Designing a nanobody against a TetR/AcrR family regulator

How can a binder hold a mostly helical surface that mixes charged side chains with aromatic rings and small nonpolar groups? Covering nonpolar atoms is generally favorable, but a charge taken out of water needs a new partner. The site lies on a TetR/AcrR family transcriptional regulator from the Terrabacteria group.

Target: MAPRKYTMDKRKAAVEETRRRIVEATLSLHVEKGAFGTSWQDIAHRADVSVGTVYKHFPSLDELVPACGELVFAISRPPSLEDAPRVFAGAGSLEERLGRLVSEFYDFYERGEPYLEIDHQERKLPAVQEWEAYMRATREGFAREALRALEPDEGTVRVLSALIDLPLFKSFRLHDVGKAEAEKIVRSMLVCWIGGTRGGR

Starting nanobody: QVQLQESGGGLVQPGGSLRLSCAASGDISSIFRMGWYRQSPGKQRELVATIFSSGGTSHVYSVKGRFTISRENAKNAWYLQMNSLKPEDTGVYYCHAILKTGFESWGQGTQVTVSS

Predicted structure:
């Protein structure tokens, strides 16, 4: 009987929607005033629920913070090194490999904005430090794979990782440079740098 | 990177309990996030619970209060304690690790069957 199961699924969906609104309100307030400037009352007001409803879903920060992390993961879908072979499959030229590298991270930054920004106070949190370590390792791993045929030294990998990091993407946003144009420019600059260095030797 | 192996699945009556275990080997200190997922017949794999290396946990609403994710550092093992089991909890349960190195790993899964 489809109606009974359908009714239960609709109730589960309604509860999950309320929970999601609370988490989204928390992330939104984080963007506006930082994690340390946000109160439970602020969250309740932004989510359009009572403070009691917030506590019913999240009795403490030990439950709210992980839920926020899970939503950021779900929205942004961070690159994983398991996917690097697929990302570069069939890319023979340096230009093509660097283009795919830039696109992979710029697509991720677009999916995750504005929730990917981390302020100085937040970097003191162990969970944030682990997220940053994951992202650095991922960028460096993809950079290394993009340049695999050149057997790059780690200094080159580190610089390439820095050049595809979030700050440059944000700078393009602040100066009204569109994502497609930014990807093209960054790809071109990277080809010139890497290809010129190898060619000029 | 890491190898994951689930155990503890089986057949149980409604209202019963099971404890699933996920044993990890390899680069265990790099595990940043561990999750339990389940795949019910005819459905997509869905998240059930997560635990971060910092100790924070999250559970989906349908299992909150019934299931508890935990870690035992001395054994390099993660658990899903499943109480008050219902027929809708039937499925294959997978553990999943995300590593600070940028890699991820899945276990092979363990079957949980709650007979109605």
């Amino acid at each position: 009987m489809a109606p009974r199961k359908y009714t239960m699924d609709k109730r589960k969906a309604a509860v999950e929607e309320t929970r999601r609104r609370i988490v989204e309100a928390t992330l939104s307030l984080h963007v506006e005033k930082g994690a340390f400037g946000t109160s439970w009352q602020d969250i309740a007001h932004r989510a359009d629920v009572s403070v009691g409803t917030v506590y019913k879903h999240f009795p403490s920060l030990d439950e709210l913070v992980p839920a926020c992390g899970e939503l950021v993961f779900a929205i942004s879908r961070p690159p994983s090194l398991e996917d690097a072979p697929r990302v570069f499959a069939g890319a023979g030229s340096l230009e093509e490999r660097l283009g795919r590298l830039v696109s992979e991270f710029y697509d991720f930054y677009e999916r995750g904005e504005p929730y990917l920004e981390i302020d100085h106070q937040e970097r003191k949190l162990p969970a944030v430090q682990e997220w940053e370590a994951y992202m650095r390792a991922t960028r460096e791993g993809f950079a290394r794979e993009a340049l695999r045929a050149l057997e790059p030294d780690e200094g080159t990998v580190r610089v390439l990782s820095a050049l595809i990091d979030l700050p440059l993407f944000k700078s393009f946003r602040l100066h009204d440079v569109g994502k497609a144009e930014a990807e093209k420019i960054v790809r071109s600059m990277l080809v010139c740098w890497i290809g010129g260095t190898r060619g000029g030797r | 990177q890491v190898q994951l192996q689930e155990s503890g699945g089986g057949l149980v009556q409604p209202g019963g309990s099971l404890r699933l275990s996920c044993a990890a080997s390899g680069d265990i200190s790099s595990i940043f996030r561990m999750g339990w997922y389940r795949q019910s017949p005819g459905k997509q794999r869905e998240l059930v619970a997560t635990i971060f290396s910092s100790g924070g946990t999250s559970h989906v609403y349908s299992v909150k209060g019934r299931f508890t994710i935990s870690r035992e550092n001395a054994k390099n093992a993660w658990y899903l304690q499943m109480n008050s089991l219902k027929p809708e909890d039937t499925g294959v349960y997978y553990c999943h690790a995300i590593l600070k190195t940028g890699f991820e790993s899945w276990g092979q899964g363990t079957q949980v069957t709650v007979s109605s």

All structures and effects on binding here are computed predictions, not measurements. Each mutant is compared with its parent, the best design so far. Edits are always in the binder, and numbering is sequential along each chain rather than by an antibody scheme.

Mutant 1. S54A/S58Y replaces two CDR2 serines whose contacts are unknown, since the starting nanobody cannot be placed reliably. Does it cost any binding to the target? Result: No, it brings a large predicted gain and becomes the parent. Y58 lies against target P66, A67 and E70, while A54 makes no lasting contact. The ring plausibly covers a patch that serine cannot, though neither edit is tested alone.

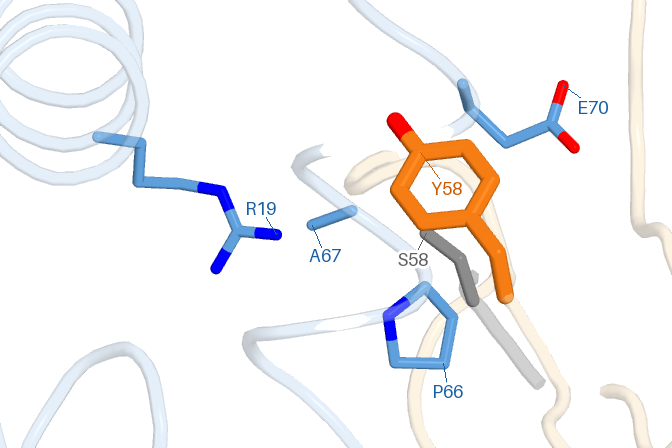
S58Y, with the old side chain gray, the new one orange, and target R19, P66, A67 and E70 blue. Only one of the repeated predictions is pictured each time, with dashes for its possible hydrogen bonds; the description keeps to bonds found in a majority of the models.

Mutant 2. Y58F/I98A/G102D alters that ring and two CDR3 residues: I98, which rests on target F73 and Y134, and G102, which shares a backbone hydrogen bond with target L81. Would it tighten or loosen the grip? Result: Loosen it greatly, by prediction, so the parent stays. No reliable complex forms. Lost nonpolar bulk or the added charge could be responsible.

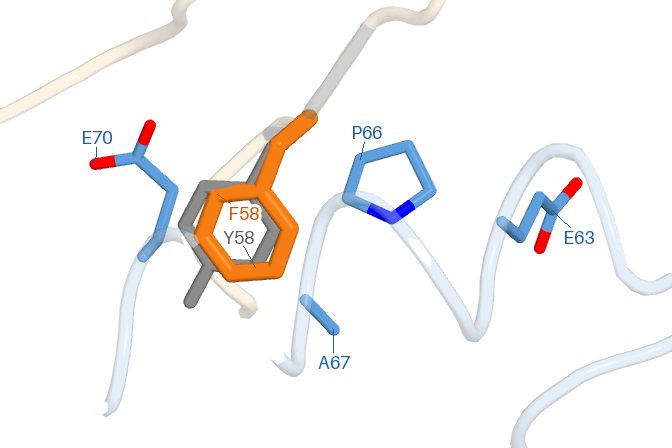
Y58F overlaid on the parent's pose, with target E63, P66, A67 and E70.

Mutant 3. In CDR3, L99 only grazes target Y134. True or false: L99D would cost the binder some binding. Result: True, predicted binding falls sharply, and the edit is dropped. The binder has no settled position. So faint a contact hardly explains this; aspartate may be repelled by the acidic surface or disturb the loop.

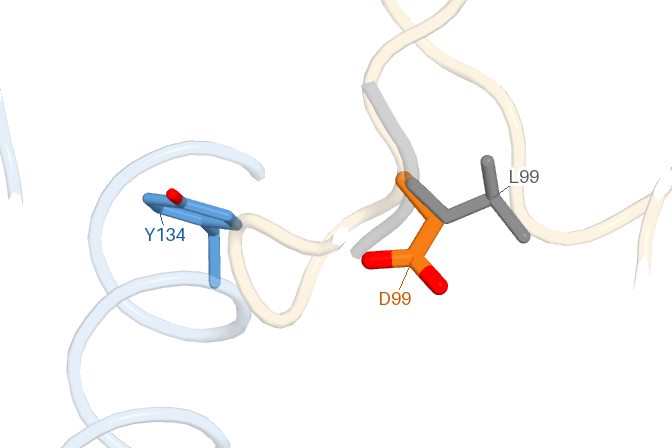
L99D overlaid on the parent's pose, with target Y134.

Mutant 4. In CDR2, T50 hydrogen-bonds to target E70, and Y58 covers target P66, A67 and E70. Should T50V/Y58N be considered a gain-of-binding variant? Result: No, it loses much of its modelled binding and is discarded. No convincing arrangement emerges. Valine lacks the hydroxyl and asparagine the ring, and either loss might matter.

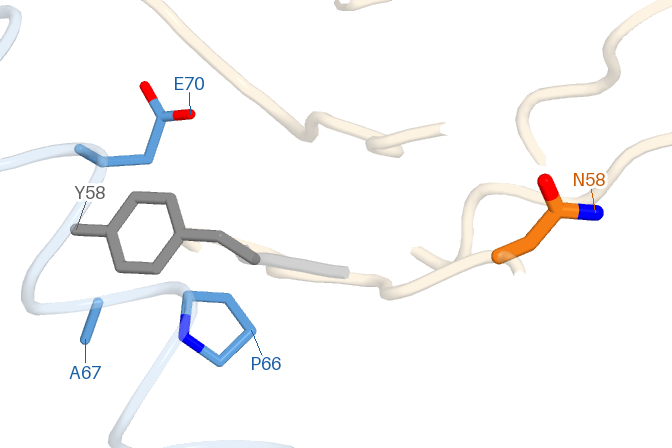
Y58N overlaid on the parent's pose, with target P66, A67 and E70.

Mutant 5. In CDR3, K100 leans on target E130, and G102 bonds to the backbone of target L81. Does K100E/G102M cost any binding? Result: Yes, the predicted loss is large, and the parent stays. The binder cannot be placed with confidence. Glutamate probably repels E130, and methionine may not fit where glycine does.

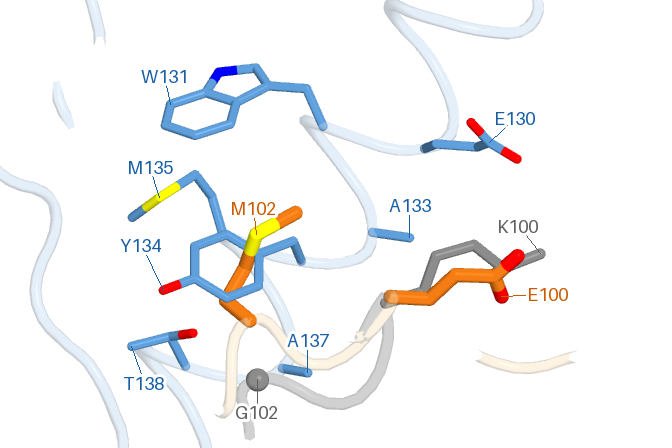
K100E/G102M overlaid on the parent's pose, with target residues including E130, W131 and Y134.

Mutant 6. In CDR2, F52 just brushes target E70. Would F52Y tighten or loosen the grip? Result: Tighten it, in the model, and this becomes the parent. Y52 hydrogen-bonds to E70 and rests on target P66, while binder K100 now forms a salt bridge with target E130. The added hydroxyl likely helps by giving the E70 carboxylate another donor.

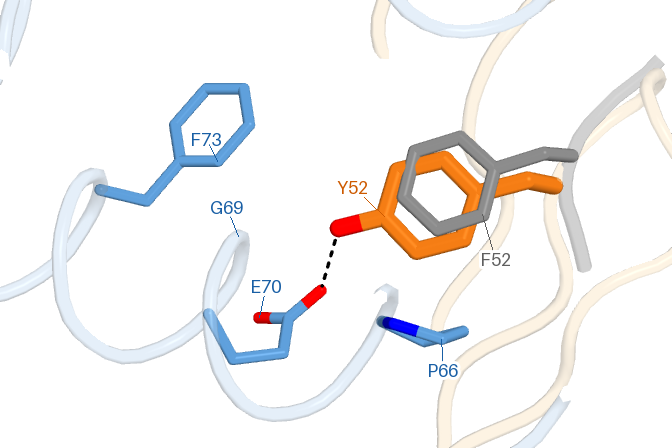
F52Y with target P66, G69, E70 and F73.

Mutant 7. Binder Y58 sits on target P66, A67 and E70. True or false: Y58F alone would cost some binding. Result: False, predicted binding is about the same, and the parent keeps tyrosine. F58 covers the same residues, although binder L47 and E104 lose their packing on target E70 and S80, respectively. The ring seems to matter more than its hydroxyl, which points toward the CDR3 edits in mutant 2.

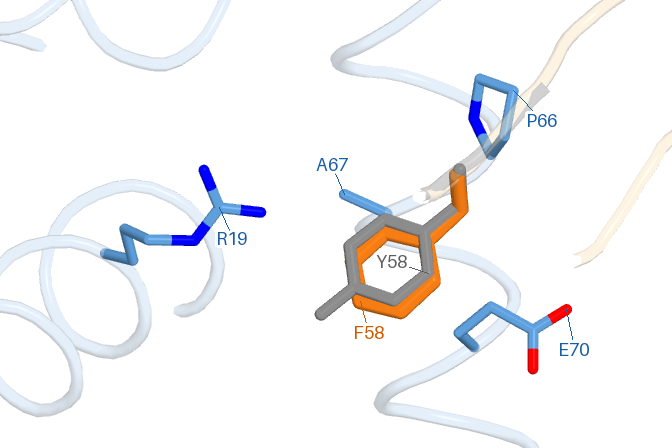
Y58F with target R19, P66, A67 and E70.

Mutant 8. Binder Y52 engages target P66 and E70, H59 in CDR2 makes a backbone hydrogen bond to target R19, and L99 skims target Y134. Should Y52I/H59Q/L99W be considered a gain-of-binding variant? Result: No, computed binding weakens, and the edits are dropped. I52 scarcely reaches E70, Q59 has no steady partner, and W99 still only skims Y134. Elsewhere, binder F32 shifts from target F73 to W131. The hydrogen bonds lost at 52 and 59 are plausible causes.

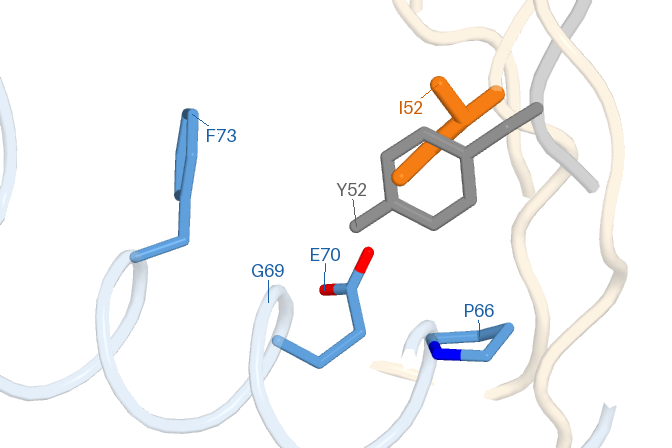
Y52I with target P66, G69, E70 and F73.

Mutant 9. In CDR2, T57 lightly touches target D62, E63 and P66. Does T57K cost any binding? Result: No, predicted binding roughly holds, and the parent is unchanged. K57 brushes D62 and P66 without forming a salt bridge. Its charge probably stays in water, gaining little from the nearby acids.

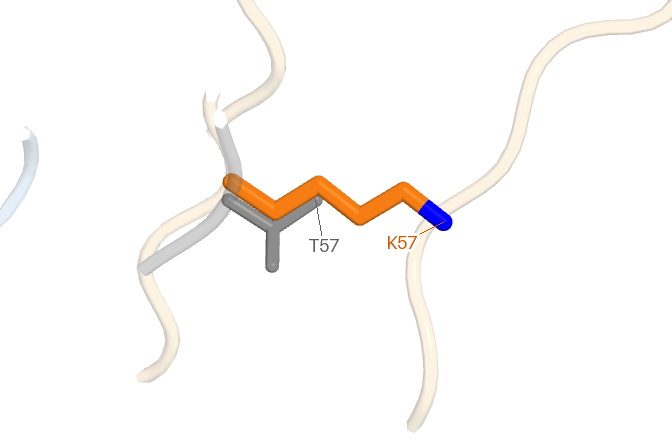
T57K, with no target residue close enough to be drawn.

Mutant 10. In CDR1, R33 forms a salt bridge with target E70 and lies against target F73. Binder T57 is peripheral, and Y58 covers the patch around target A67. Would R33K/T57Q/Y58K tighten or loosen the grip? Result: Loosen it greatly in the prediction, so none is kept. No dependable complex appears. Lysine may fail to replace arginine's flat, hydrogen-bonding head at 33, the ring at 58, or both.

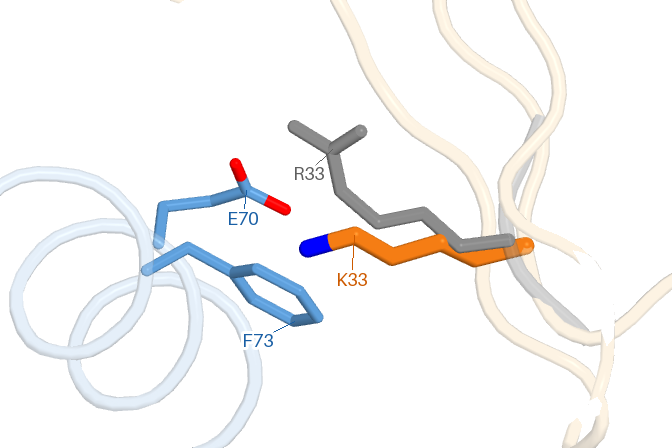
R33K overlaid on the parent's pose, with target E70 and F73.

Mutant 11. In CDR1, F32 nestles against target F73, E130 and Y134, while binder Y58 meets target P66, A67 and E70. True or false: F32N/Y58E would cost some binding. Result: True, the expected loss is large, and the parent stays. The binder's placement becomes uncertain. Removing both rings likely sacrifices packing, and E58 could also repel target E70.

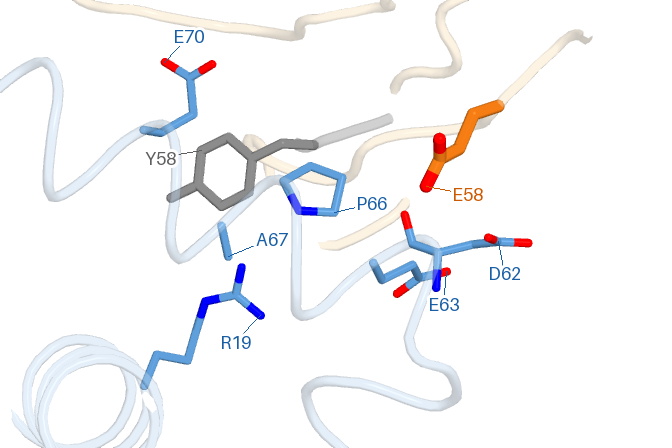
Y58E overlaid on the parent's pose, with target residues including P66, A67 and E70.

Mutant 12. F32L/G102D/E104I changes the ring beside target F73 and Y134, the glycine bonded to target L81, and CDR3's E104, which hydrogen-bonds to target S80 and touches E82. Should it be considered a gain-of-binding variant? Result: No, modelled binding drops steeply, and it is set aside. Without a trustworthy structure, the cause is open: poorer packing, a strained loop and a missing hydrogen bond are all possible.

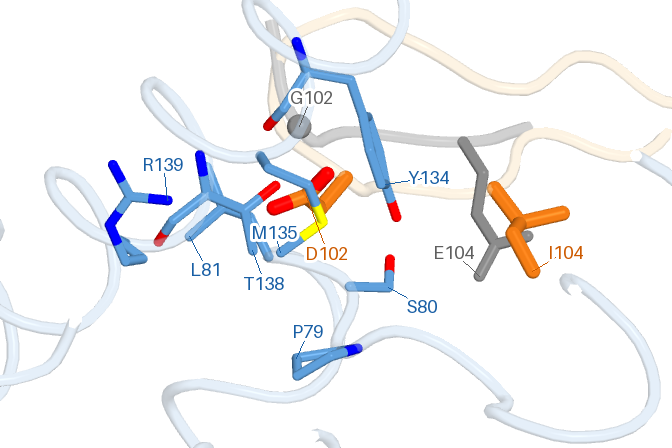
G102D/E104I overlaid on the parent's pose, with target residues including S80, L81 and Y134.

Mutant 13. Binder F32 contacts target F73, E130 and Y134, Y52 bonds to target E70, and A54 grazes target P126, A127 and E130. Does F32S/Y52D/A54I cost any binding? Result: Yes, a great deal by prediction, and the parent stands. No clear binding mode remains. Two rings are lost and an acid replaces a donor beside E70, any of which could hurt.

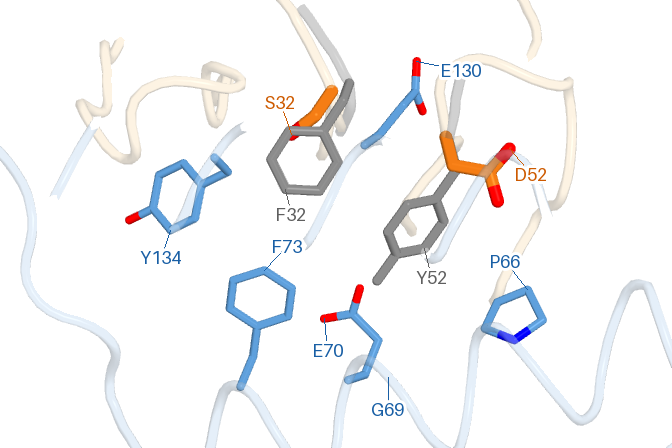
F32S/Y52D overlaid on the parent's pose, with target residues including E70, F73, E130 and Y134.

Mutant 14. In CDR2, S53 hydrogen-bonds to target E130. In CDR3, L99 brushes target Y134, and F103 rests on target L81 and E82. Would S53G/L99F/F103R tighten or loosen the grip? Result: Tighten it, as computed, and this becomes the parent. G53, F99 and R103 only graze E130, Y134 and L81, respectively. Binder A54 gains packing on target P126 and a backbone hydrogen bond to E130, and F32 trades target F73 for W131. Binder Y52 stops packing on P66, and G102 loses its bond to L81. The loops may settle more favorably, but similar F32 and A54 shifts occur in mutant 8, so the contacts do not fully explain the gain.

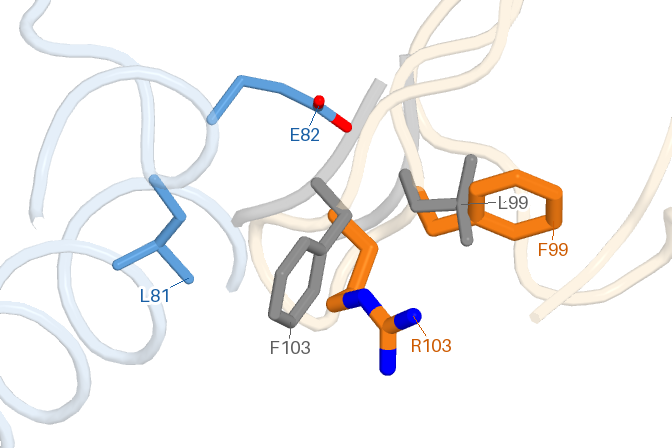
L99F/F103R with target L81 and E82.

Mutant 15. In CDR2, G56 sits at the edge of target P66. True or false: G56S would cost some binding. Result: False, predicted binding is essentially retained, and the parent keeps glycine. S56 touches P66 just as lightly, while binder K64 loses its hydrogen bond to the backbone of target H57. There appears to be room for a small side chain, with little to gain.

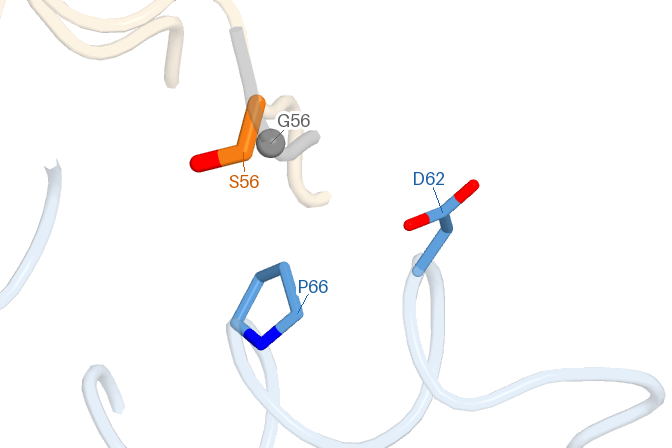
G56S with target D62 and P66.

The best design overall is mutant 14, which carries F52Y/S53G/A54/Y58/L99F/F103R, with A54 and Y58 inherited from S54A/S58Y. It has a confidently modelled interface and is predicted to bind far better than the start.

Final nanobody: QVQLQESGGGLVQPGGSLRLSCAASGDISSIFRMGWYRQSPGKQRELVATIYGAGGTYHVYSVKGRFTISRENAKNAWYLQMNSLKPEDTGVYYCHAIFKTGRESWGQGTQVTVSS

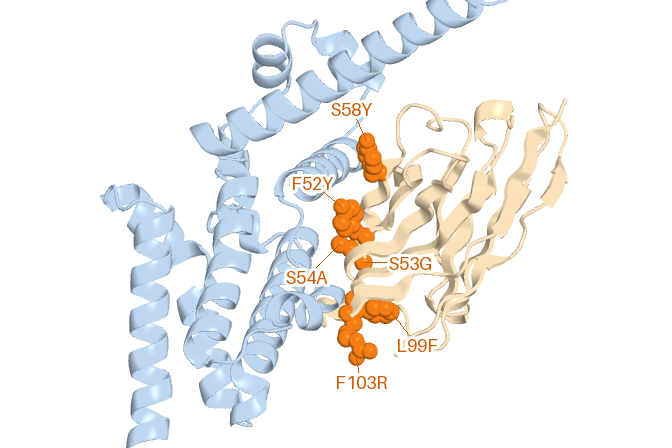
The final complex, with the target pale blue, the binder pale orange, and side chains that differ from the start as orange spheres.

What does this target want from a binder? The predictions favor surrounding target E70 with partners: a salt bridge from R33, hydroxyls from T50 and Y52, and an aromatic ring at 58, either tyrosine or phenylalanine. They also favor nonpolar bulk at F32 and I98 against the target's F73, W131 and Y134, and a positive K100 beside target E130. Small A54 fits against target P126 and A127, and polar E104 bonds to target S80. Of these positions, only 52 and 58 are tested singly. Framework contacts, never edited, complete the interface: Y61 lies on target V15, E16 and R19, while K64 and E88 pair with target E63 and K12, respectively.

The predictions disfavor aspartate at 99. On the weaker evidence of combined edits, they also disfavor acids at 52, 58 or 100, removing the rings at 32, 52 or 58, and replacing G102.